Tuning a minibinder against ATP synthase subunit epsilon

The target was ATP synthase F1 subunit epsilon from Chloroflexota, or possibly one domain of it: MMADLPERMVLEVVTPEGVVLREKARELLVEASDGWIGILPGHAPLIARLKGGVLEYEGDDGRRHVTIGEGTLKVRPEKVTVLTRTAILR

The starting binder had 67 residues: MKIKILPVPFGDKVYVVFVLFYDDSDEADVFIFDGDDEDDPLAAFTVRSDEWQEEVFEFLEEFFEEQ

Folding the sequences together gives this model.
Amino acid sequence: MMADLPERMVLEVVTPEGVVLREKARELLVEASDGWIGILPGHAPLIARLKGGVLEYEGDDGRRHVTIGEGTLKVRPEKVTVLTRTAILR
Amino acid sequence: MKIKILPVPFGDKVYVVFVLFYDDSDEADVFIFDGDDEDDPLAAFTVRSDEWQEEVFEFLEEFFEEQ
Repeated sequence: MMADLPERMVLEVVTPEGVVLREKARELLVEASDGWIGILPGHAPLIARLKGGVLEYEGDDGRRHVTIGEGTLKVRPEKVTVLTRTAILR
Repeated sequence: MKIKILPVPFGDKVYVVFVLFYDDSDEADVFIFDGDDEDDPLAAFTVRSDEWQEEVFEFLEEFFEEQ
């Protein structure tokens, strides 16, 4: 039997200081350089430039927000990594 | 901001290095992955933007020796 699409993905936010956030998420919304990007689990591989602002995700405990600087979004089907200089958890 | 993504062969592996350059800073942020399909960065650090290549090479030398 072929595997089903994942229902959750790992969201990881990494700075030069280390991993700031590692959470399971069902949805991620973030603003890339040329518009908003919505990521759901199972999304095809993608790399995009982030212009900074608010990153929103839907986790197990509800919707959360992280303020991030400019950076890179690295997307895999079951994991999304944000590479940035600054991240402030709410 | 500018982003440089490059493969860096070292030893018998190829590392993928992300370098983030910021418009109003003379420092860049470096994120190193062990190959394309690694999910977590092997290392992350800040360096002067005009020395990032040497700093990456020095990191890989030390990392390789610790294996």

The site lay mostly on the target's strands, where Val14, Ile47 and Leu83, with Pro16 in a loop, offered nonpolar surface, and Arg49, Lys74, Arg76, Lys79 and Arg85 offered positive charge. Every structure and outcome here was computed rather than measured. Each step changed the running best, initially the starting binder.

We began with Lys2→Ser + Tyr22→Phe. Lys2 had no steady partner, and Tyr22, in a loop, leaned on target Arg85. Predicted binding stayed about level. Ser2 grazed target Arg49 and Phe22 kept the arginine contact, suggesting that the hydroxyl was dispensable.

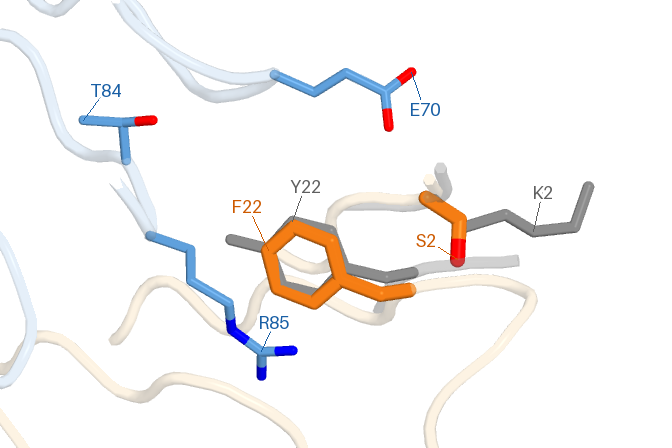
Lys2→Ser + Tyr22→Phe near target Glu70, Thr84 and Arg85, with old side chains gray, new ones orange and target residues blue. In every panel, a dashed line is a polar contact in that particular model; the text counts only contacts that most of the models share.

Next came Ile3→Val + Ile5→Leu on the first strand, where Ile3 touched target Arg49 and Thr72, and Ile5 touched Ile47. The consequence for modelled complex formation was negligible. Val3 kept only target Arg49 and Leu5 scarcely reached Ile47, so this strand seemed to tolerate looser packing.

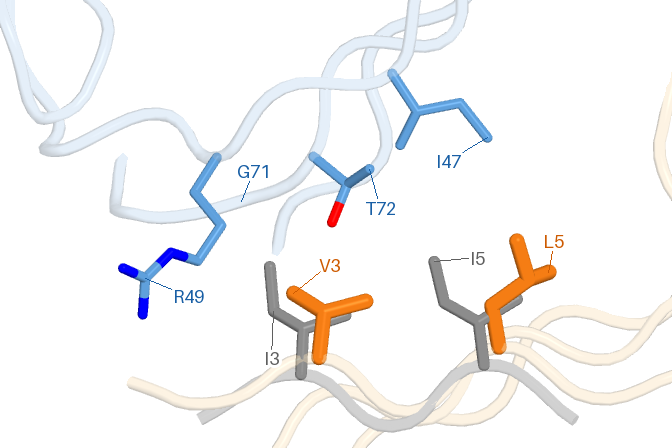
Ile3→Val + Ile5→Leu with target Ile47, Arg49 and Thr72.

Step three was Phe18→Tyr + Ala28→Thr + Asp39→Pro + Ala44→Ser. Phe18, on the second strand, covered target Ile47, Thr72, Lys74 and Leu83; Ala28 grazed Arg85, Asp39 met Lys79, and Ala44 met Pro16. The predicted advantage went to the running best. Ser44 gained a hydrogen bond to the target backbone, but Tyr18 lost target Ile47 and Lys74. A hydroxyl may have suited that patch poorly, though it was not tested alone.

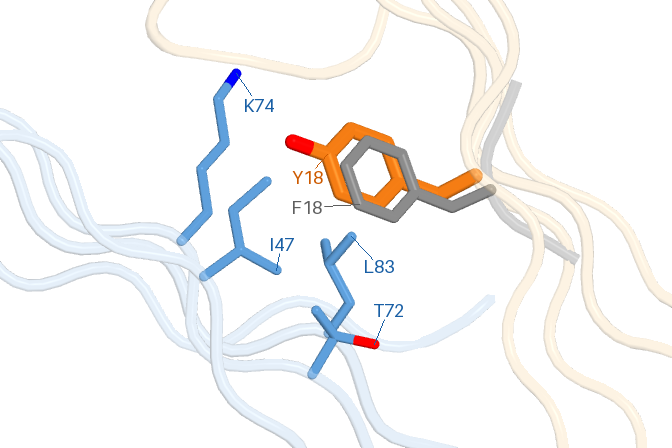
Phe18→Tyr among target Ile47, Thr72, Lys74 and Leu83.

Step four combined Lys2→Ser + Tyr22→Phe + Pro41→Leu + Ala44→Ser. Lys2 was free, while the others rested on target Arg85, Val14 and Pro16, respectively. Predicted binding rose, and this became the running best. Ser44, on the fourth strand, hydrogen-bonded to the backbone of target Thr15 and Pro16, and Leu41 lay against Val14. Binder Asp40 left the like charge of target Glu12 but lost a salt bridge to Arg22. Since the first pair had been neutral, the gain probably involved Leu41, Ser44 or both.

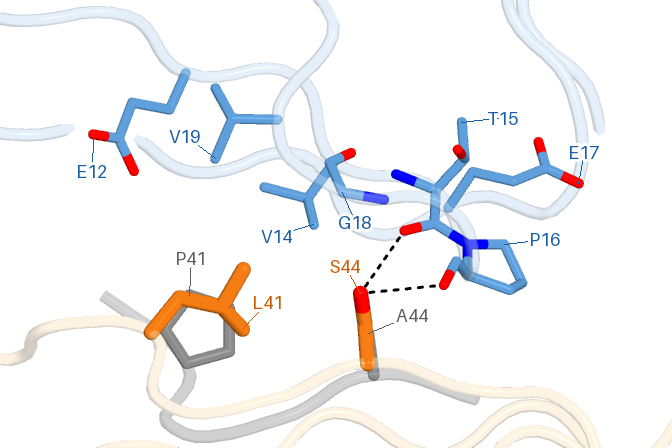
Pro41→Leu + Ala44→Ser beside target Val14, Thr15 and Pro16.

Then came Leu20→Phe + Phe22→Tyr + Ser44→Asp. Leu20 skimmed target Gly71, Thr72 and Leu83, Phe22 met Arg85, and Ser44 held the target backbone. The computed consequence was a large loss in binding. No reliable pose emerged, so contacts could not explain it. One possibility is that aspartate could not donate serine's hydrogen bonds.

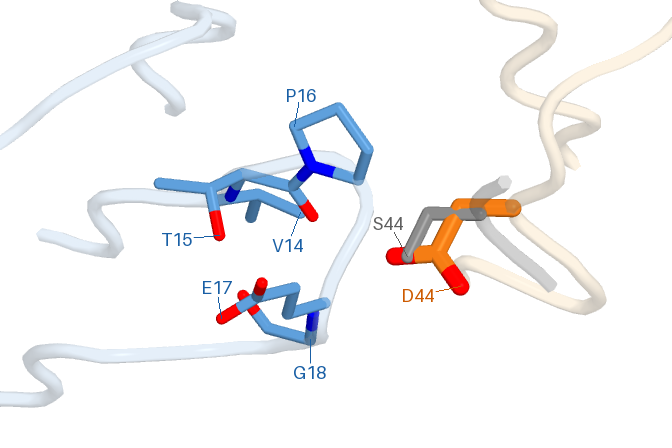
Ser44→Asp beside target Thr15, Pro16 and Glu17.

Step six was Glu38→Tyr + Asp39→Trp + Phe45→Leu. Glu38 had no steady partner, its loop neighbor Asp39 paired with target Lys74 and made a backbone hydrogen bond to Lys79, and Phe45 grazed Pro16. The prediction strongly favored the running best. Tyr38 made a backbone hydrogen bond to target Lys74, and Trp39 spread over Lys74, Val75 and Arg76. Aromatic bulk may have been a poor substitute for negative charge there.

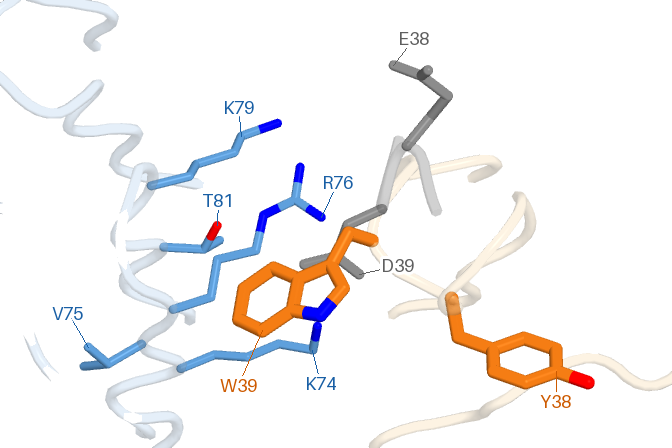
Glu38→Tyr + Asp39→Trp with target Lys74, Arg76 and Lys79.

In Ile3→Val + Val16→Glu + Asp36→Gly, only Ile3 had steady partners beforehand, target Arg49 and Thr72. Modelled binding rose, and all three were carried forward. Glu16, on the second strand, formed a salt bridge with target Lys74, Val3 merely brushed Thr72, and Gly36 stayed free. Binder Leu20 also settled onto target Gly71 and Leu83. The new charge pair was a plausible contributor, though never isolated.

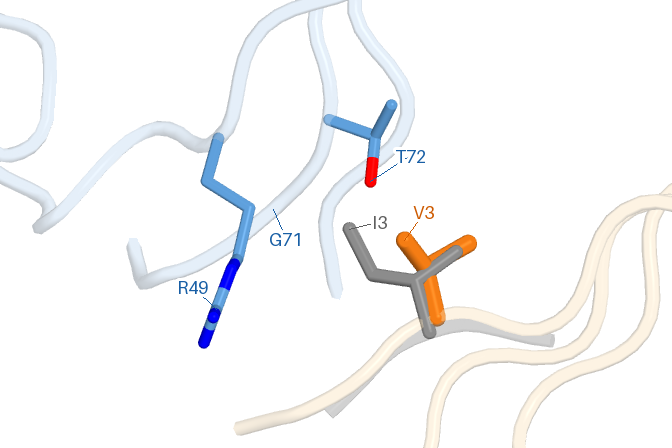
Ile3→Val near target Arg49, Gly71 and Thr72.

Step eight was Val8→Ile + Lys13→Tyr + Glu38→Asp. Only Glu38 engaged the target, through a backbone hydrogen bond to Lys79. There was little difference in predicted complex formation, and the running best stood. Asp38 kept that bond, which presumably did not need the longer side chain, and the others stayed clear.

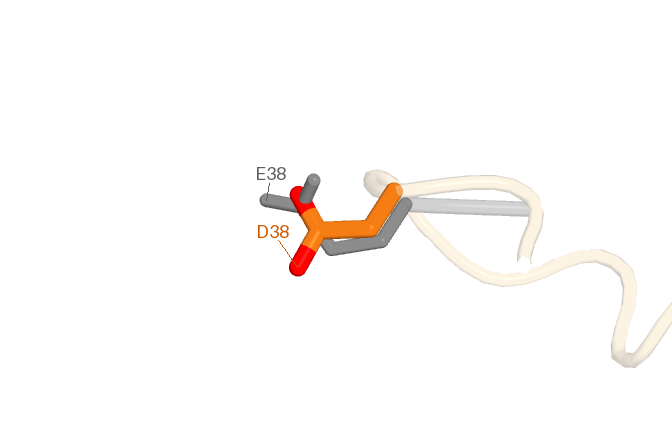
Glu38→Asp, with no target residue near enough to draw.

Step nine brought Leu20→His + Asp29→Glu + Phe31→Met + Ser44→Arg. On the third strand, Asp29 paired with target Arg85 and Phe31 covered Val14, Thr15, Pro16 and Leu83. Leu20 touched target Gly71 and Leu83, and Ser44 held the target backbone. The running best had a large predicted advantage. His20 added a hydrogen bond to target Thr72, but Glu29 lost the salt bridge, Met31 kept only Leu83, and Arg44 lost the bond to Thr15. Any of these losses could have mattered.

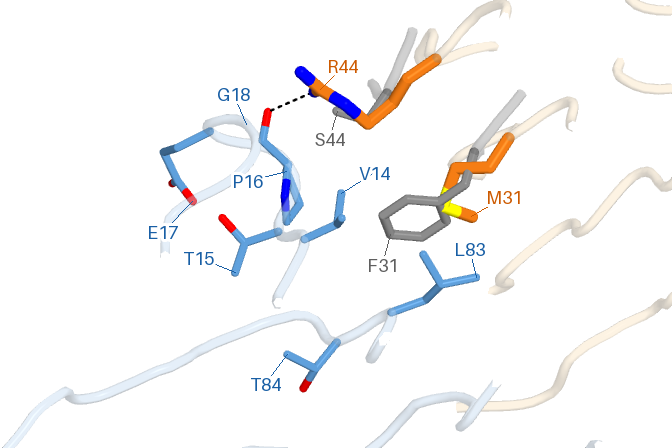
Phe31→Met + Ser44→Arg with target Val14, Thr15, Pro16 and Leu83.

Next was Ala28→Tyr + Ser44→Tyr, replacing a faint contact with target Arg85 and the hydrogen bonds to Thr15 and Pro16. Expected binding dropped. Tyr28 still hardly reached the target, while Tyr44 lay across target Val14, Pro16, Glu17 and Gly18 without those bonds. Broader contact apparently could not replace a small, well-placed hydroxyl.

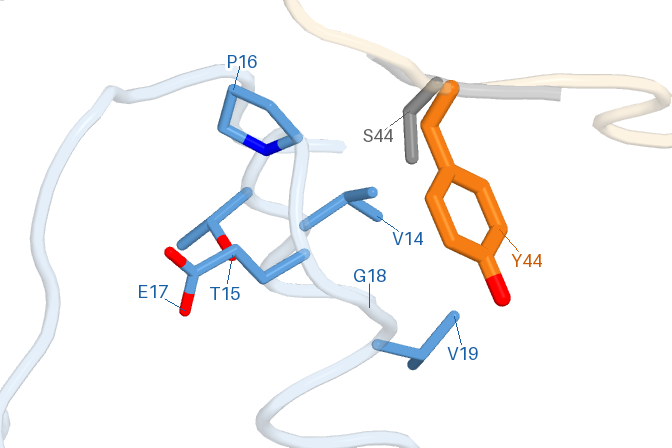
Ser44→Tyr alongside target Val14 through Val19.

Step eleven was Asp40→Glu + Phe64→Val. Asp40, in a loop, brushed target Lys79, and Phe64, in the helix, had no steady target contact. The modelled consequence was a gain in binding, making this the running best. Glu40 and Val64 had the same contacts as before, leaving the gain unexplained.

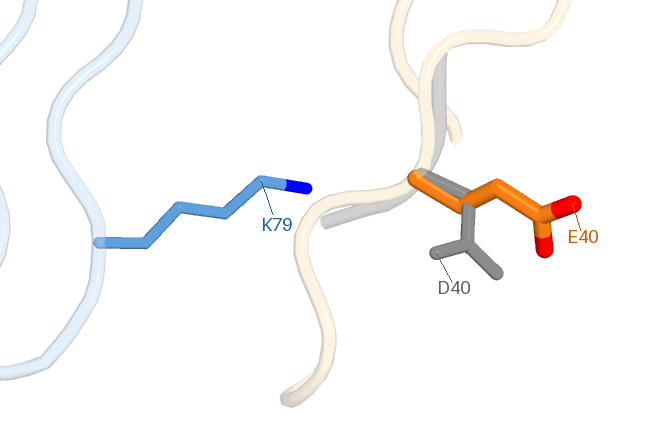
Asp40→Glu near target Lys79.

Then came Phe22→Leu + Asp29→Asn + Phe33→Tyr + Glu38→Phe. The first two engaged target Arg85, Phe33 covered Lys74, Thr81 and Leu83, and Glu38 had its backbone bond to Lys79. The computed comparison went heavily to the running best. Leu22 kept its contact, but Asn29 lost the salt bridge and Phe38 the backbone bond. Tyr33 hydrogen-bonded to target Glu12 while giving up Lys74 and Thr81. Removing two acids near a basic surface probably hurt, as may the reduced packing.

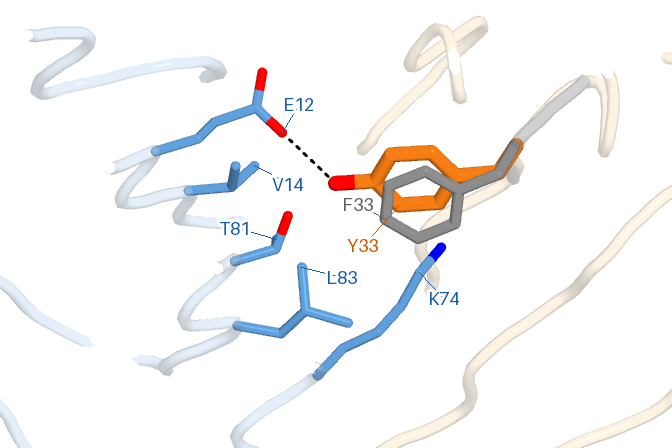
Phe33→Tyr among target Glu12, Lys74, Thr81 and Leu83.

Step thirteen was Ser2→Lys + Leu20→Glu + Phe31→Met + Phe45→Tyr. Ser2 and Phe45 grazed target Arg49 and Pro16, respectively, while Leu20 and Phe31 shared the patch around target Leu83. Predicted binding dropped sharply. Glu20 traded its packing for hydrogen bonds to target Thr72, and Met31 missed Thr15 and Pro16. As in step nine, thinner nonpolar coverage was a likely cause, but positions 20 and 31 could not be separated.

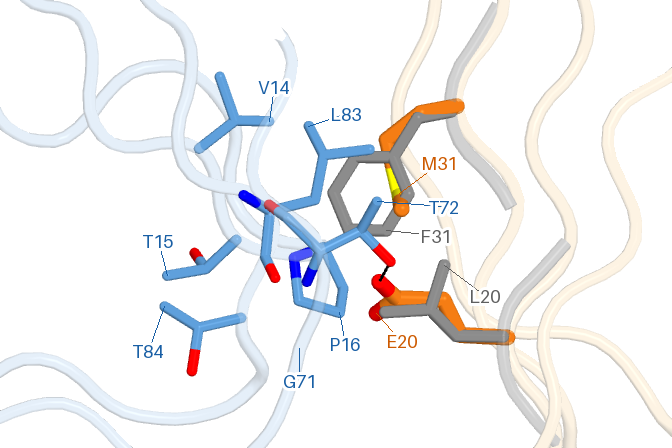
Leu20→Glu + Phe31→Met with target Val14, Pro16, Thr72 and Leu83.

In Leu41→Glu + Val47→Thr + Ser49→Lys, only Leu41 had a steady partner, target Val14. The result was a loss in modelled complex formation. Glu41 still touched that valine, but binder Phe31 slipped off target Pro16, and binder Phe33 off target Lys74. A charge against nonpolar surface may have disturbed the nearby packing.

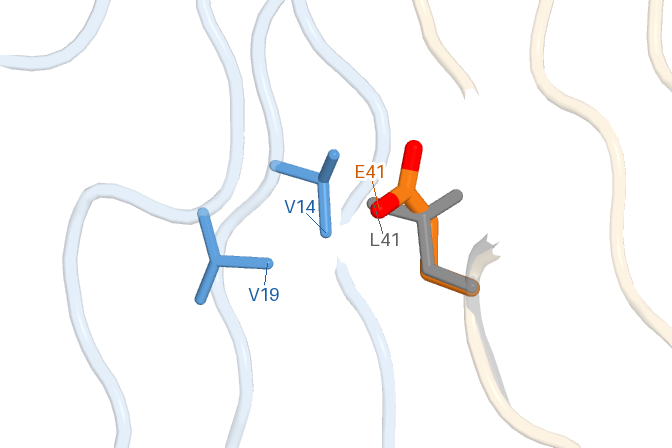
Leu41→Glu beside target Val14 and Val19.

Step fifteen was Ile5→Val + Phe57→Leu. Ile5 touched target Ile47, while Phe57 sat in the helix, off the interface. Against the running best, predicted binding was roughly a tie, and neither change was kept. Val5 still reached target Ile47, so the smaller side chain seemed sufficient.

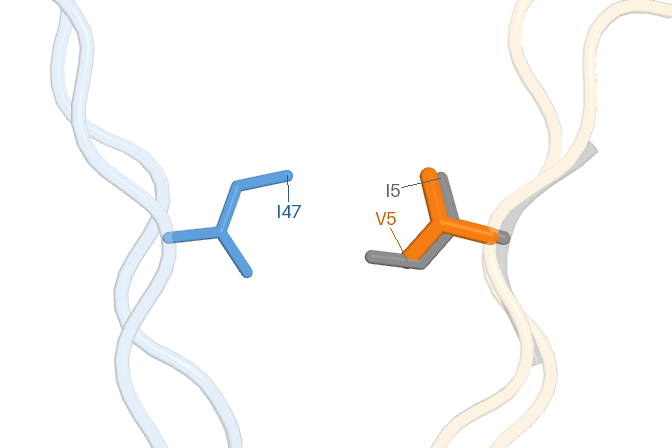
Ile5→Val beside target Ile47.

Next came Glu16→Arg + Asp29→Lys + Ser44→Asn. Glu16 by now paired with target Lys74 and Arg76, Asp29 paired with Arg85, and Ser44 held the target backbone. Computed binding fell steeply. There was no trustworthy pose to inspect, but repulsion was a reasonable guess, since both charge reversals faced positive partners.

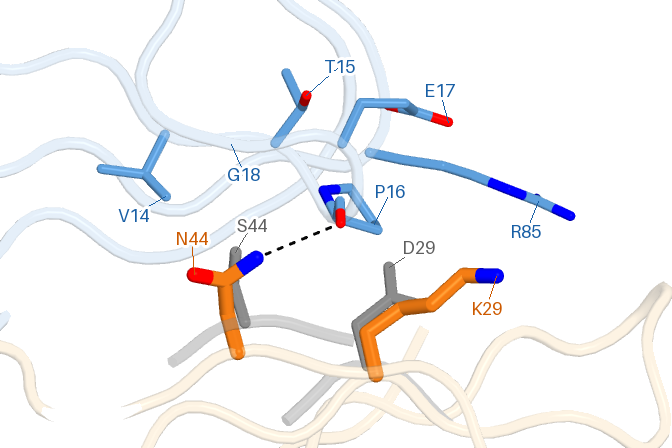
Asp29→Lys + Ser44→Asn with target Thr15, Pro16 and Arg85.

Step seventeen was Val14→Glu + Asp50→Ser, at binder strand and loop positions without steady target contacts. It made little difference to predicted complex formation, and the running best stood. Neither new residue engaged the target, which probably explained the tie, although binder Phe31 lost target Pro16.

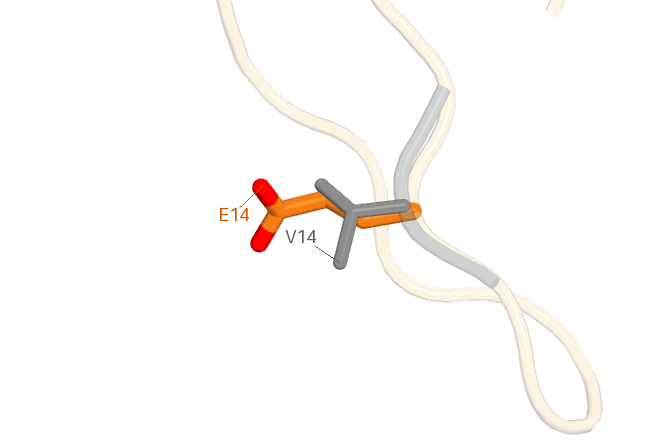
Binder Val14→Glu, with no target residue near enough to draw.

The overall best was thus the design from step eleven, carrying Lys2→Ser + Ile3→Val + Val16→Glu + Tyr22→Phe + Asp36→Gly + Asp40→Glu + Pro41→Leu + Ala44→Ser + Phe64→Val. Its interface was confidently modelled, and its predicted binding was far better than the start's.

Its sequence was: MSVKILPVPFGDKVYEVFVLFFDDSDEADVFIFDGGDEDELLASFTVRSDEWQEEVFEFLEEFVEEQ

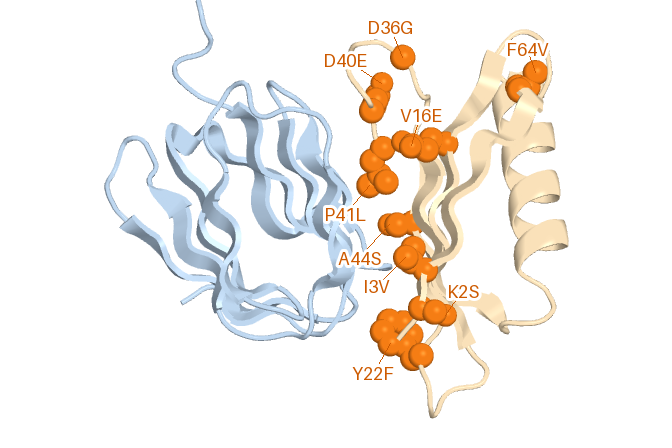
The final complex, with the target pale blue, the binder pale orange and side chains that differ from the start as orange spheres.

So what did this target want? The predictions favored a nonpolar center, with binder Phe18, Leu20, Phe31 and Phe33 around target Leu83, and binder Leu41 on target Val14. Around it they favored acids facing the target's bases: Glu16 toward Lys74 and Arg76, Asp39 toward Lys74, and Asp29 toward Arg85. At binder position 44 they favored serine, a small hydrogen-bond donor for the backbone of target Thr15 and Pro16. Binder positions 3, 5 and 22 tolerated conservative swaps.

Because changes came in groups, these individual preferences remain inferences. With that caution, the predictions argued against making the binder's center more polar, replacing its Phe31 with methionine, charging position 41, putting bulk or charge at 44, and removing or reversing the acids that met the target's positive residues.